# Side-chain replacements at the interface of a minibinder and a tetratricopeptide repeat protein

The starting design was a 69-residue minibinder that lay against a tetratricopeptide repeat protein through two helices and the loop between them. All complexes described here were modelled, and the binding outcomes drawn from them were predictions rather than measurements.

Target sequence: MEINENIQVERNLKAIEFEKAGEIEKAIALYEENSNEGFKGNHSYDRLATIYKNQNDIDNEIRILEKAILIYEEITLEDRLEGMPKLFRFKNRLEKALQTKALLAKQKKKKL

Starting binder sequence: QSLAERKLNSAPSQFRDLFNNGPQGPDGGELDDDSPESKAFYKKYDKIKADYDKYSKEDKELKELLEQQ

Structure prediction before any mutation:
């Protein structure tokens, strides 16, 4: 089946409406579908990373940021001006998430 | 092609441009939903969504009227 870019846009639209309604798990499901299809834009990845961070789900936050970097490396090969600023920002988000994960692991060792 | 149909046909491109270029933090951090950048994004979203909903209603009403003929 051909992937339709309008379907990905519709998912983002519906996911925003679910976020506004407080139905966060439904928003996650739609954003994850876009991520699985390799959506060529930043909205789905930035929202997923923020949602997982707010849920203290560091492993899924890191996973999504790594996916966004792969997508934006591809976009940057096609158009450096379009891709590079967002690629740089996703890499910085990932660096911060990895620092947080390391801090959490250190805190867990202190509690043992 | 009616005005409502033209507006509905342009909406996917407007949403696509919006979602391809969502706000990001200046140093790669997340933005608060209350930040000016997030507010500007959702203001654009709300405008495009309101237009889309309006013209979807008008298009549905026109189709129902034509079916009565």
């Amino acid at each position: 089946m051909e992937i339709n870019e309008n379907i990905q846009v519709e998912r983002n639209l519906k996911a925003i409406e679910f976020e506004k309604a407080g139905e966060i798990e439904k928003a996650i499901a739609l954003y994850e579908e876009n991520s699985n299809e390799g959506f060529k834009g930043n909205h789905s990845y930035d929202r997923l990373a923020t949602i997982y961070k707010n849920q203290n789900d560091i492993d899924n936050e890191i996973r999504i940021l790594e996916k966004a970097i792969l997508i934006y490396e591809e976009i940057t090969l096609e158009d450096r001006l379009e891709g590079m600023p967002k690629l740089f920002r996703f890499k910085n988000r990932l660096e911060k998430a990895l620092q947080t994960k390391a801090l959490l692991a250190k805190q867990k060792k202190k509690k043992l | 092609q009616s005005l409502a149909e033209r507006k509905l046909n342009s909406a996917p491109s407007q949403f696509r441009d919006l979602f391809n270029n969502g706000p990001q933090g200046p140093d790669g951090g997340e933005l608060d939903d209350d930040s000016p950048e997030s507010k500007a994004f959702y203001k654009k979203y709300d405008k495009i969504k309101a237009d889309y909903d309006k013209y979807s209603k008008e298009d549905k009403e026109l189709k129902e009227l034509l079916e009565q003929q």

On the binder's first helix, F15 and F19 covered a hydrophobic strip formed by target V9, L13 and I16, while R16 paired with target E5. The loop crossed more polar ground, where binder Q24 hydrogen-bonded to target D46 and binder D33 paired with target R47. The second helix returned to the strip with F41, Y42 and Y45. Each mutant was made from, and compared with, the best design up to that point, here called the template.

## The first helix and adjoining loop

F19G was likely a setback. The phenylalanine had rested against target V9, N12, L13, I16 and H43, and the mutant could not be placed reliably on the target. Glycine presumably left this surface uncovered and may also have destabilized the helix.

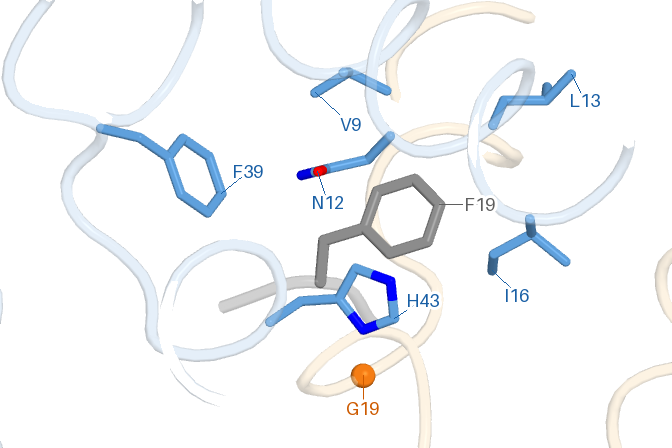
F19G laid onto the template's pose, with the old residue gray, the new one orange, and target V9, N12, L13, I16, F39 and H43 blue. The close-ups each come from a single predicted structure, whose polar contacts are dashed; the description keeps to bonds found in a majority of the models.

Relative to the template, Q24P+G28D was predicted to disfavor complex formation. Binder Q24 had bonded to target D46 and lain against K86 and R89, while binder G28 had grazed target R89, N92, R93 and K96. No dependable arrangement emerged for the mutant. Proline lacks the glutamine amide, and both replacements restrict the loop backbone, so either could have been responsible.

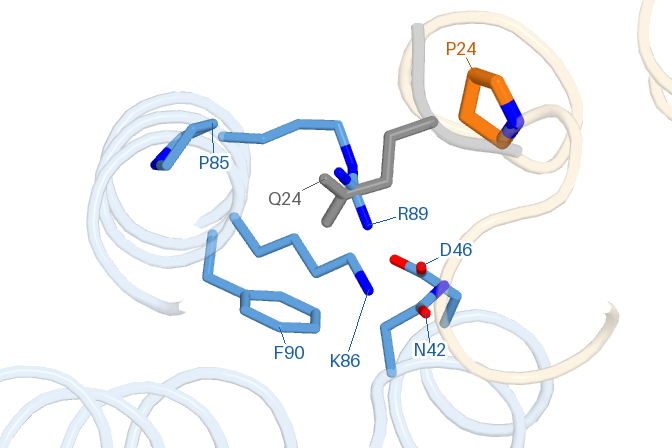
Q24P among target N42, D46, K86, R89 and F90.

With F15M, the binder's modelled hold on the target loosened. The ring had covered target V9 and L13, whereas the methionine mutant had no well-defined position. A flexible chain may have fitted this edge of the strip poorly despite being hydrophobic.

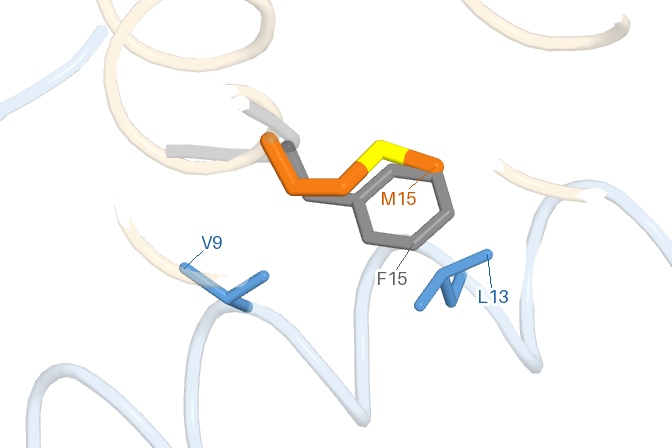
F15M beside target V9 and L13.

A binder that included F15I was expected to underperform the template. Its placement was also uncertain, so contact with target V9 and L13 could not be assessed. Isoleucine branches next to the backbone, which may have been awkward at this helical site.

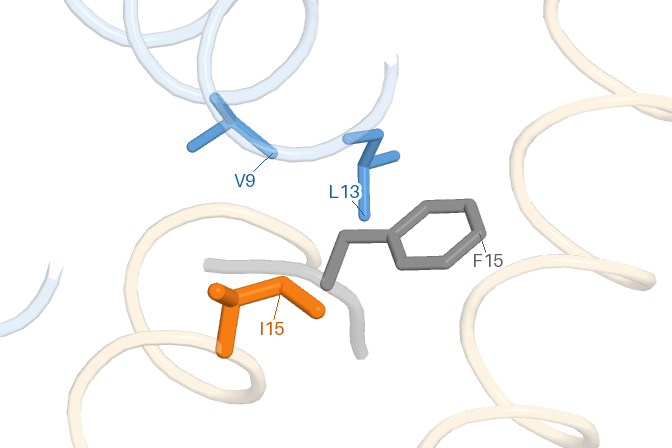
F15I beside target V9 and L13.

The binder bearing F15L+K44R was predicted to engage the target more tightly, and it became the template. Leucine touched target V9 but no longer L13, and binder position 44 made no lasting contact before or after. Leucine may have suited the helix and its surroundings better than the other hydrophobic residues tried, but the contacts did not explain the gain, and neither replacement was tested alone.

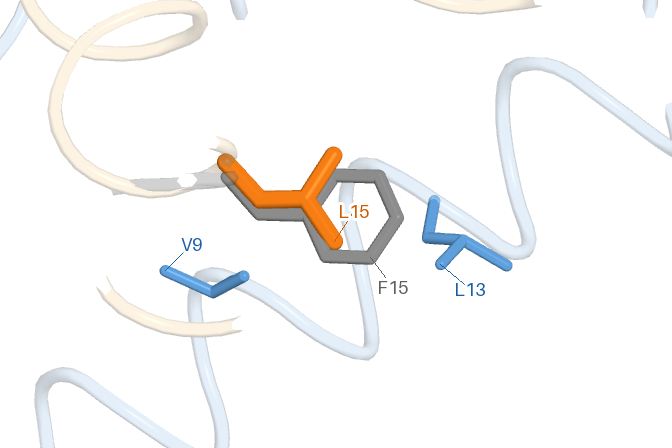
F15L beside target V9 and L13.

Q14R was likely a step backward. Neither side chain at this first-helix position held a steady contact with the target. Binder Q24 lost its packing against target K86, but the connection to the replacement was unclear.

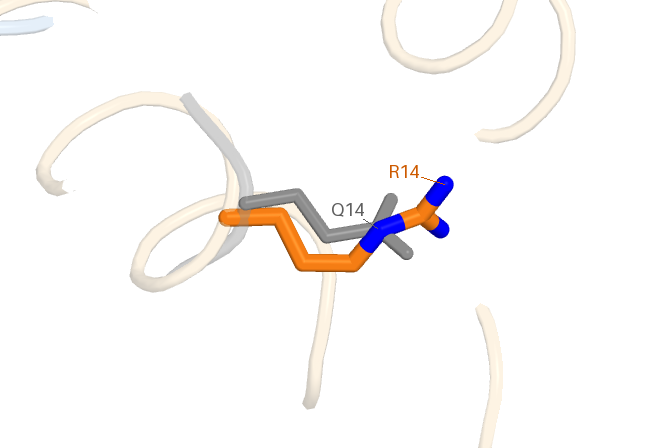
Q14R, with no target residue near enough to be drawn.

Compared with the template, F19T was predicted to strongly disfavor complex formation. Without the ring that had spanned target V9, L13, I16 and H43, the binder again lacked a reliable placement. Threonine, like glycine, was probably too small to cover the strip, and it is also a poor helix former.

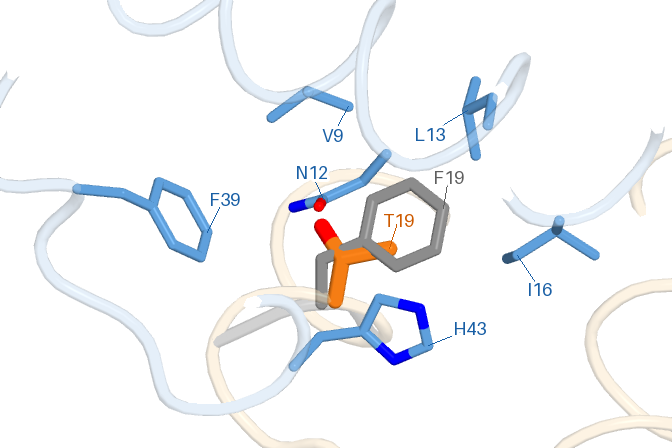
F19T facing target V9, N12, L13, I16 and H43.

## The loop and second helix

With N21H, the computed grip on the target weakened. The asparagine had hydrogen-bonded to target K86. Histidine instead bonded to target E82 and made a backbone hydrogen bond to target N42, while binder Q24 also lost its packing on K86. The new bonds apparently did not compensate for the lost contacts with this lysine.

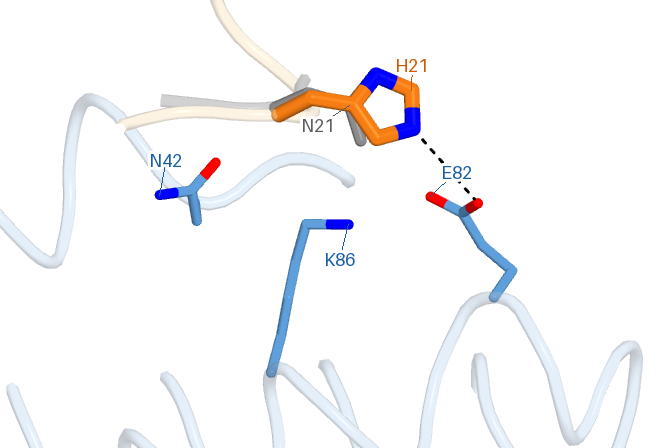
N21H near target N42, E82 and K86.

With D34N included, the binder was expected to outbind the template, and the replacement was carried forward. Neither residue at this loop position touched the target consistently, so direct contacts offered no explanation. Removing one charge from a run of three aspartates may have eased repulsion within the loop.

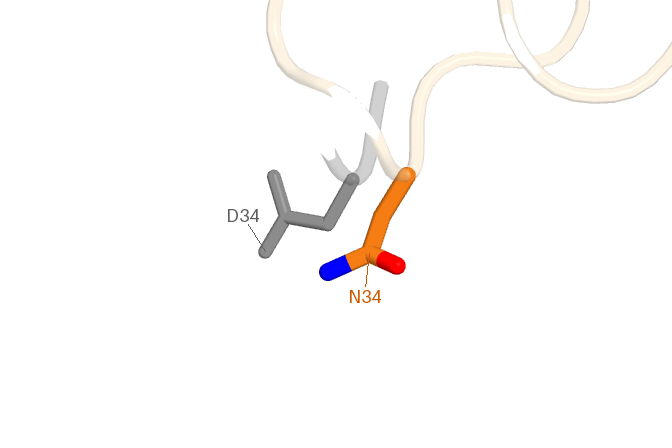
D34N, with no target residue within drawing distance.

The G28A mutant was predicted to engage the target less tightly than the template did. Glycine had brushed target R89, N92, R93 and K96, whereas alanine brushed only the two arginines. The loop may have needed the backbone freedom of glycine, a reading compatible with the earlier mutant containing G28D.

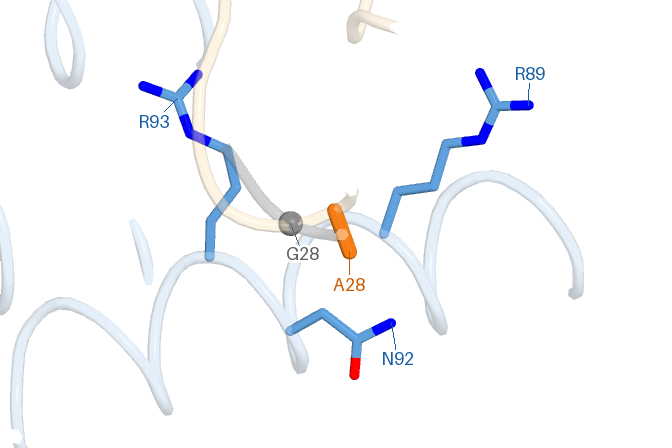
G28A near target R89, N92 and R93.

N20L+Y45E was likely a severe setback. Binder N20 had rested on target G41. On the second helix, Y45 had lain across target L13, I16 and E17, hydrogen-bonding to E17 and the L13 backbone. The mutant could not be positioned with confidence. Glutamate plausibly cost hydrophobic cover and repelled target E17, although the share due to N20L was not isolated.

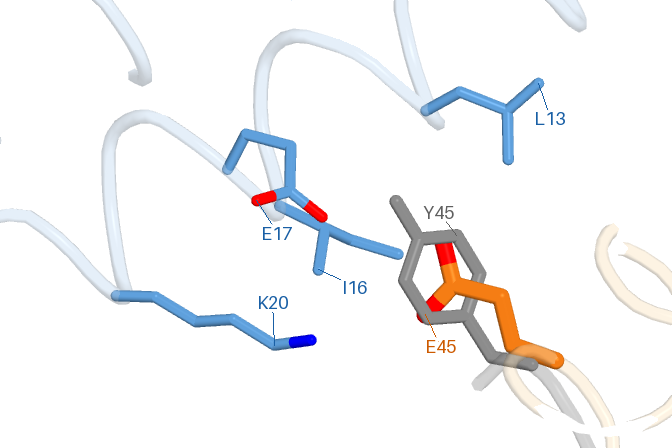
Y45E facing target L13, I16, E17 and K20.

Relative to the template, D33G was computed to make complex formation less favorable. The salt bridge to target R47 disappeared, and contacts shifted along the loop. Binder G22 gained a backbone hydrogen bond to target K86 and binder Q24 reached target N42 and F90, but the bonds from binder N21 and Q24 to target K86 and D46 were lost. The aspartate therefore seemed to anchor the wider loop.

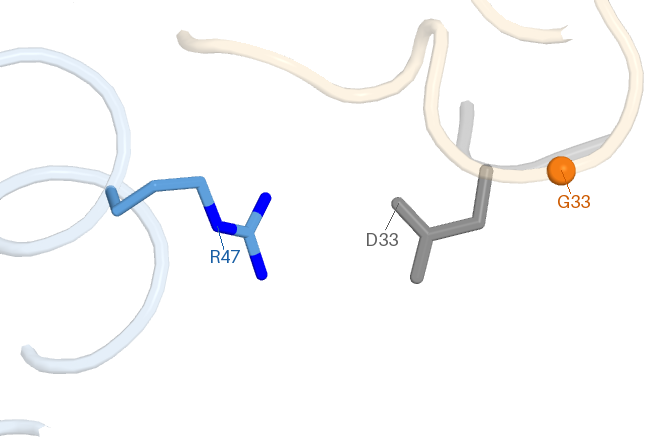
D33G opposite target R47.

With Y45F, the predicted hold on the target slackened. The ring still covered target L13 and I16, but it no longer touched E17 or bonded to the L13 backbone. Since only the hydroxyl had been removed, this site appeared to reward an aromatic ring with a polar tip.

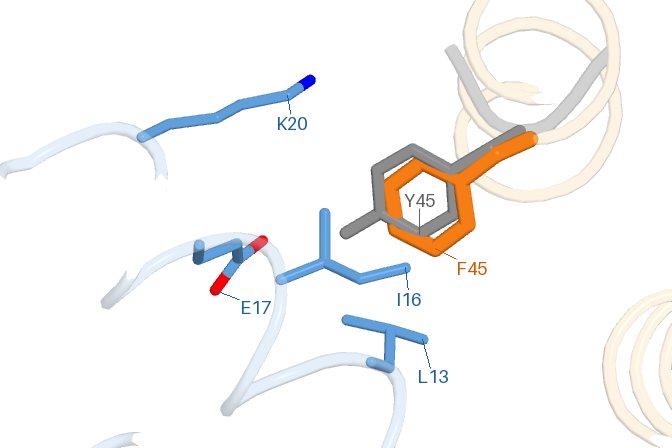
Y45F facing target L13, I16, E17 and K20.

A binder carrying N21S+D33T was expected to fall far short of the template. The original residues had supplied a hydrogen bond to target K86 and the salt bridge to target R47, and the mutant had no trustworthy placement. Serine is shorter than asparagine and threonine is uncharged, so both loop attachments may have weakened together.

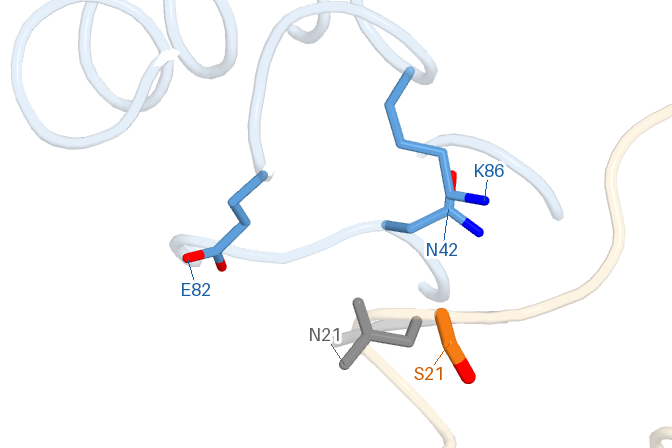
N21S near target N42, E82 and K86.

## The hydrophobic strip and its margins

The binder bearing P12L was predicted to engage the target far more tightly, and it became the template. Proline had only skimmed target N6 and V9, whereas leucine settled against target E10. Binder Y52 also joined the interface, packing against target E10 and L13 and hydrogen-bonding to E10, although binder E30 lost contact with target T50. Replacing proline may have let both helices seat more fully at this end of the strip.

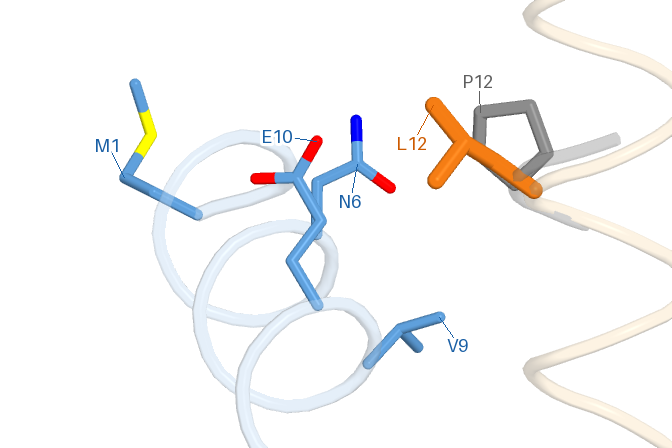
P12L beside target M1, N6, V9 and E10.

Q24P+F41W was likely a change for the worse. Proline gave up the hydrogen bonds and packing that glutamine had made with target D46 and R89. Tryptophan kept the contact with target H43 and added I16, and binder G28 gained a backbone hydrogen bond to target K96. Both mutants containing Q24P had now fared worse, which suggested a need for the amide without isolating it.

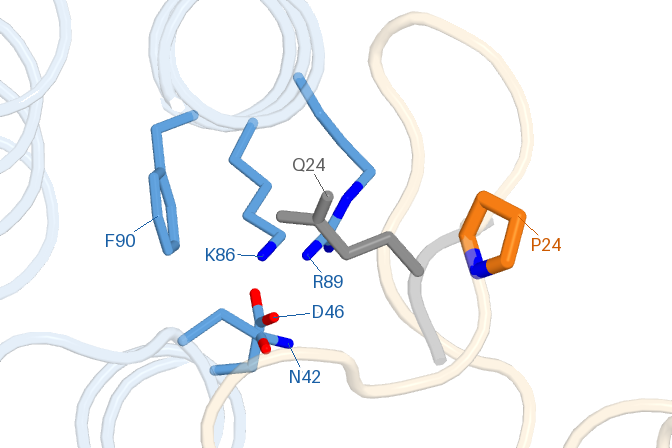
Q24P among target N42, D46, K86, R89 and F90.

Against the template, F19N was predicted to disfavor complex formation. Asparagine kept the backbone hydrogen bonds with target N42 and H43, bonded to N12 and touched F39, but no longer packed against V9, L13, I16 or H43. Binder N20 gained hydrogen bonds to target N42, Y72 and E82, while binder N21 released target K86. As with glycine and threonine, the missing ring was the probable cost, and added polar contacts did not make up for it.

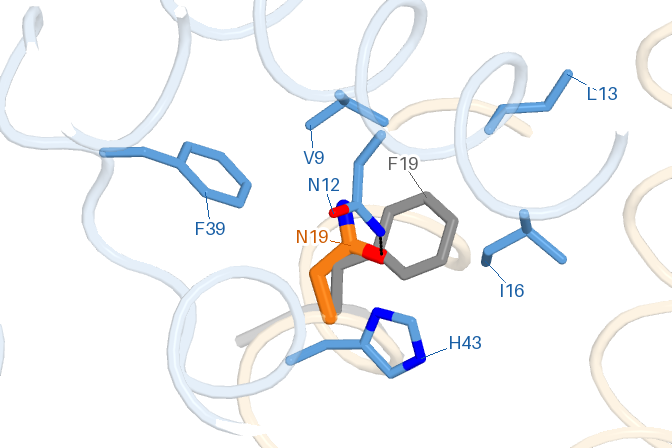
F19N facing target V9, N12, L13, I16, F39 and H43.

With L12F, the modelled hold on the target loosened greatly. Phenylalanine touched target N6 and V9 as well as E10, but binder L15 lost its packing on V9 and binder Y52 its packing on E10. The ring may have crowded a site that proline had underfilled and leucine had fitted.

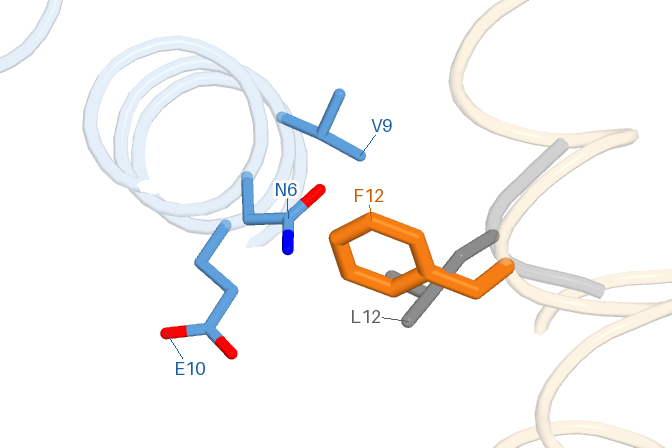
L12F beside target N6, V9 and E10.

## The interface as a whole

The best design carried P12L+F15L+D34N+K44R. It was predicted to bind far better than the starting design, and its interface was modelled with confidence.

Final binder sequence: QSLAERKLNSALSQLRDLFNNGPQGPDGGELDDNSPESKAFYKRYDKIKADYDKYSKEDKELKELLEQQ

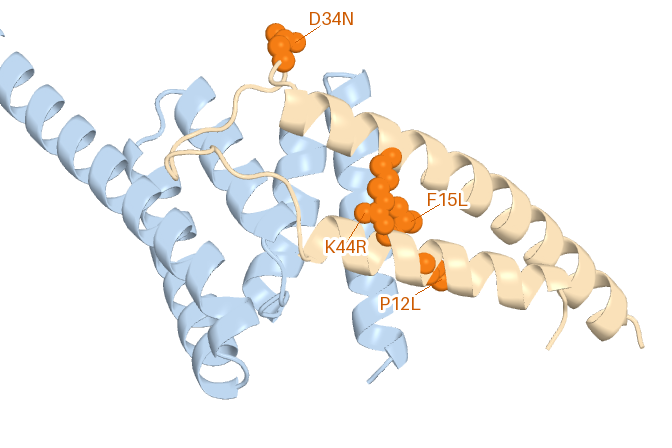
The whole final complex, with the target pale blue, the binder pale orange, and side chains that differ from the start as orange spheres.

The predictions favored a binder that covered target V9, L13 and I16 with well-fitted hydrophobic side chains: phenylalanine at binder position 19, leucine at 12, and tyrosine at 45, its hydroxyl available to target E17. Leucine at 15 was favored in combination with R44, and binder Y52 extended the interface to target E10. In the binder loop, they favored N21 for target K86, D33 for target R47 and probably Q24 for target D46 and R89, together with glycine at 28 and neutral asparagine at 34. They weighed against small or polar residues at 19, proline or phenylalanine at 12, methionine or isoleucine at 15, arginine at 14, and replacements that gave up the loop's polar anchors, even when new contacts appeared in exchange.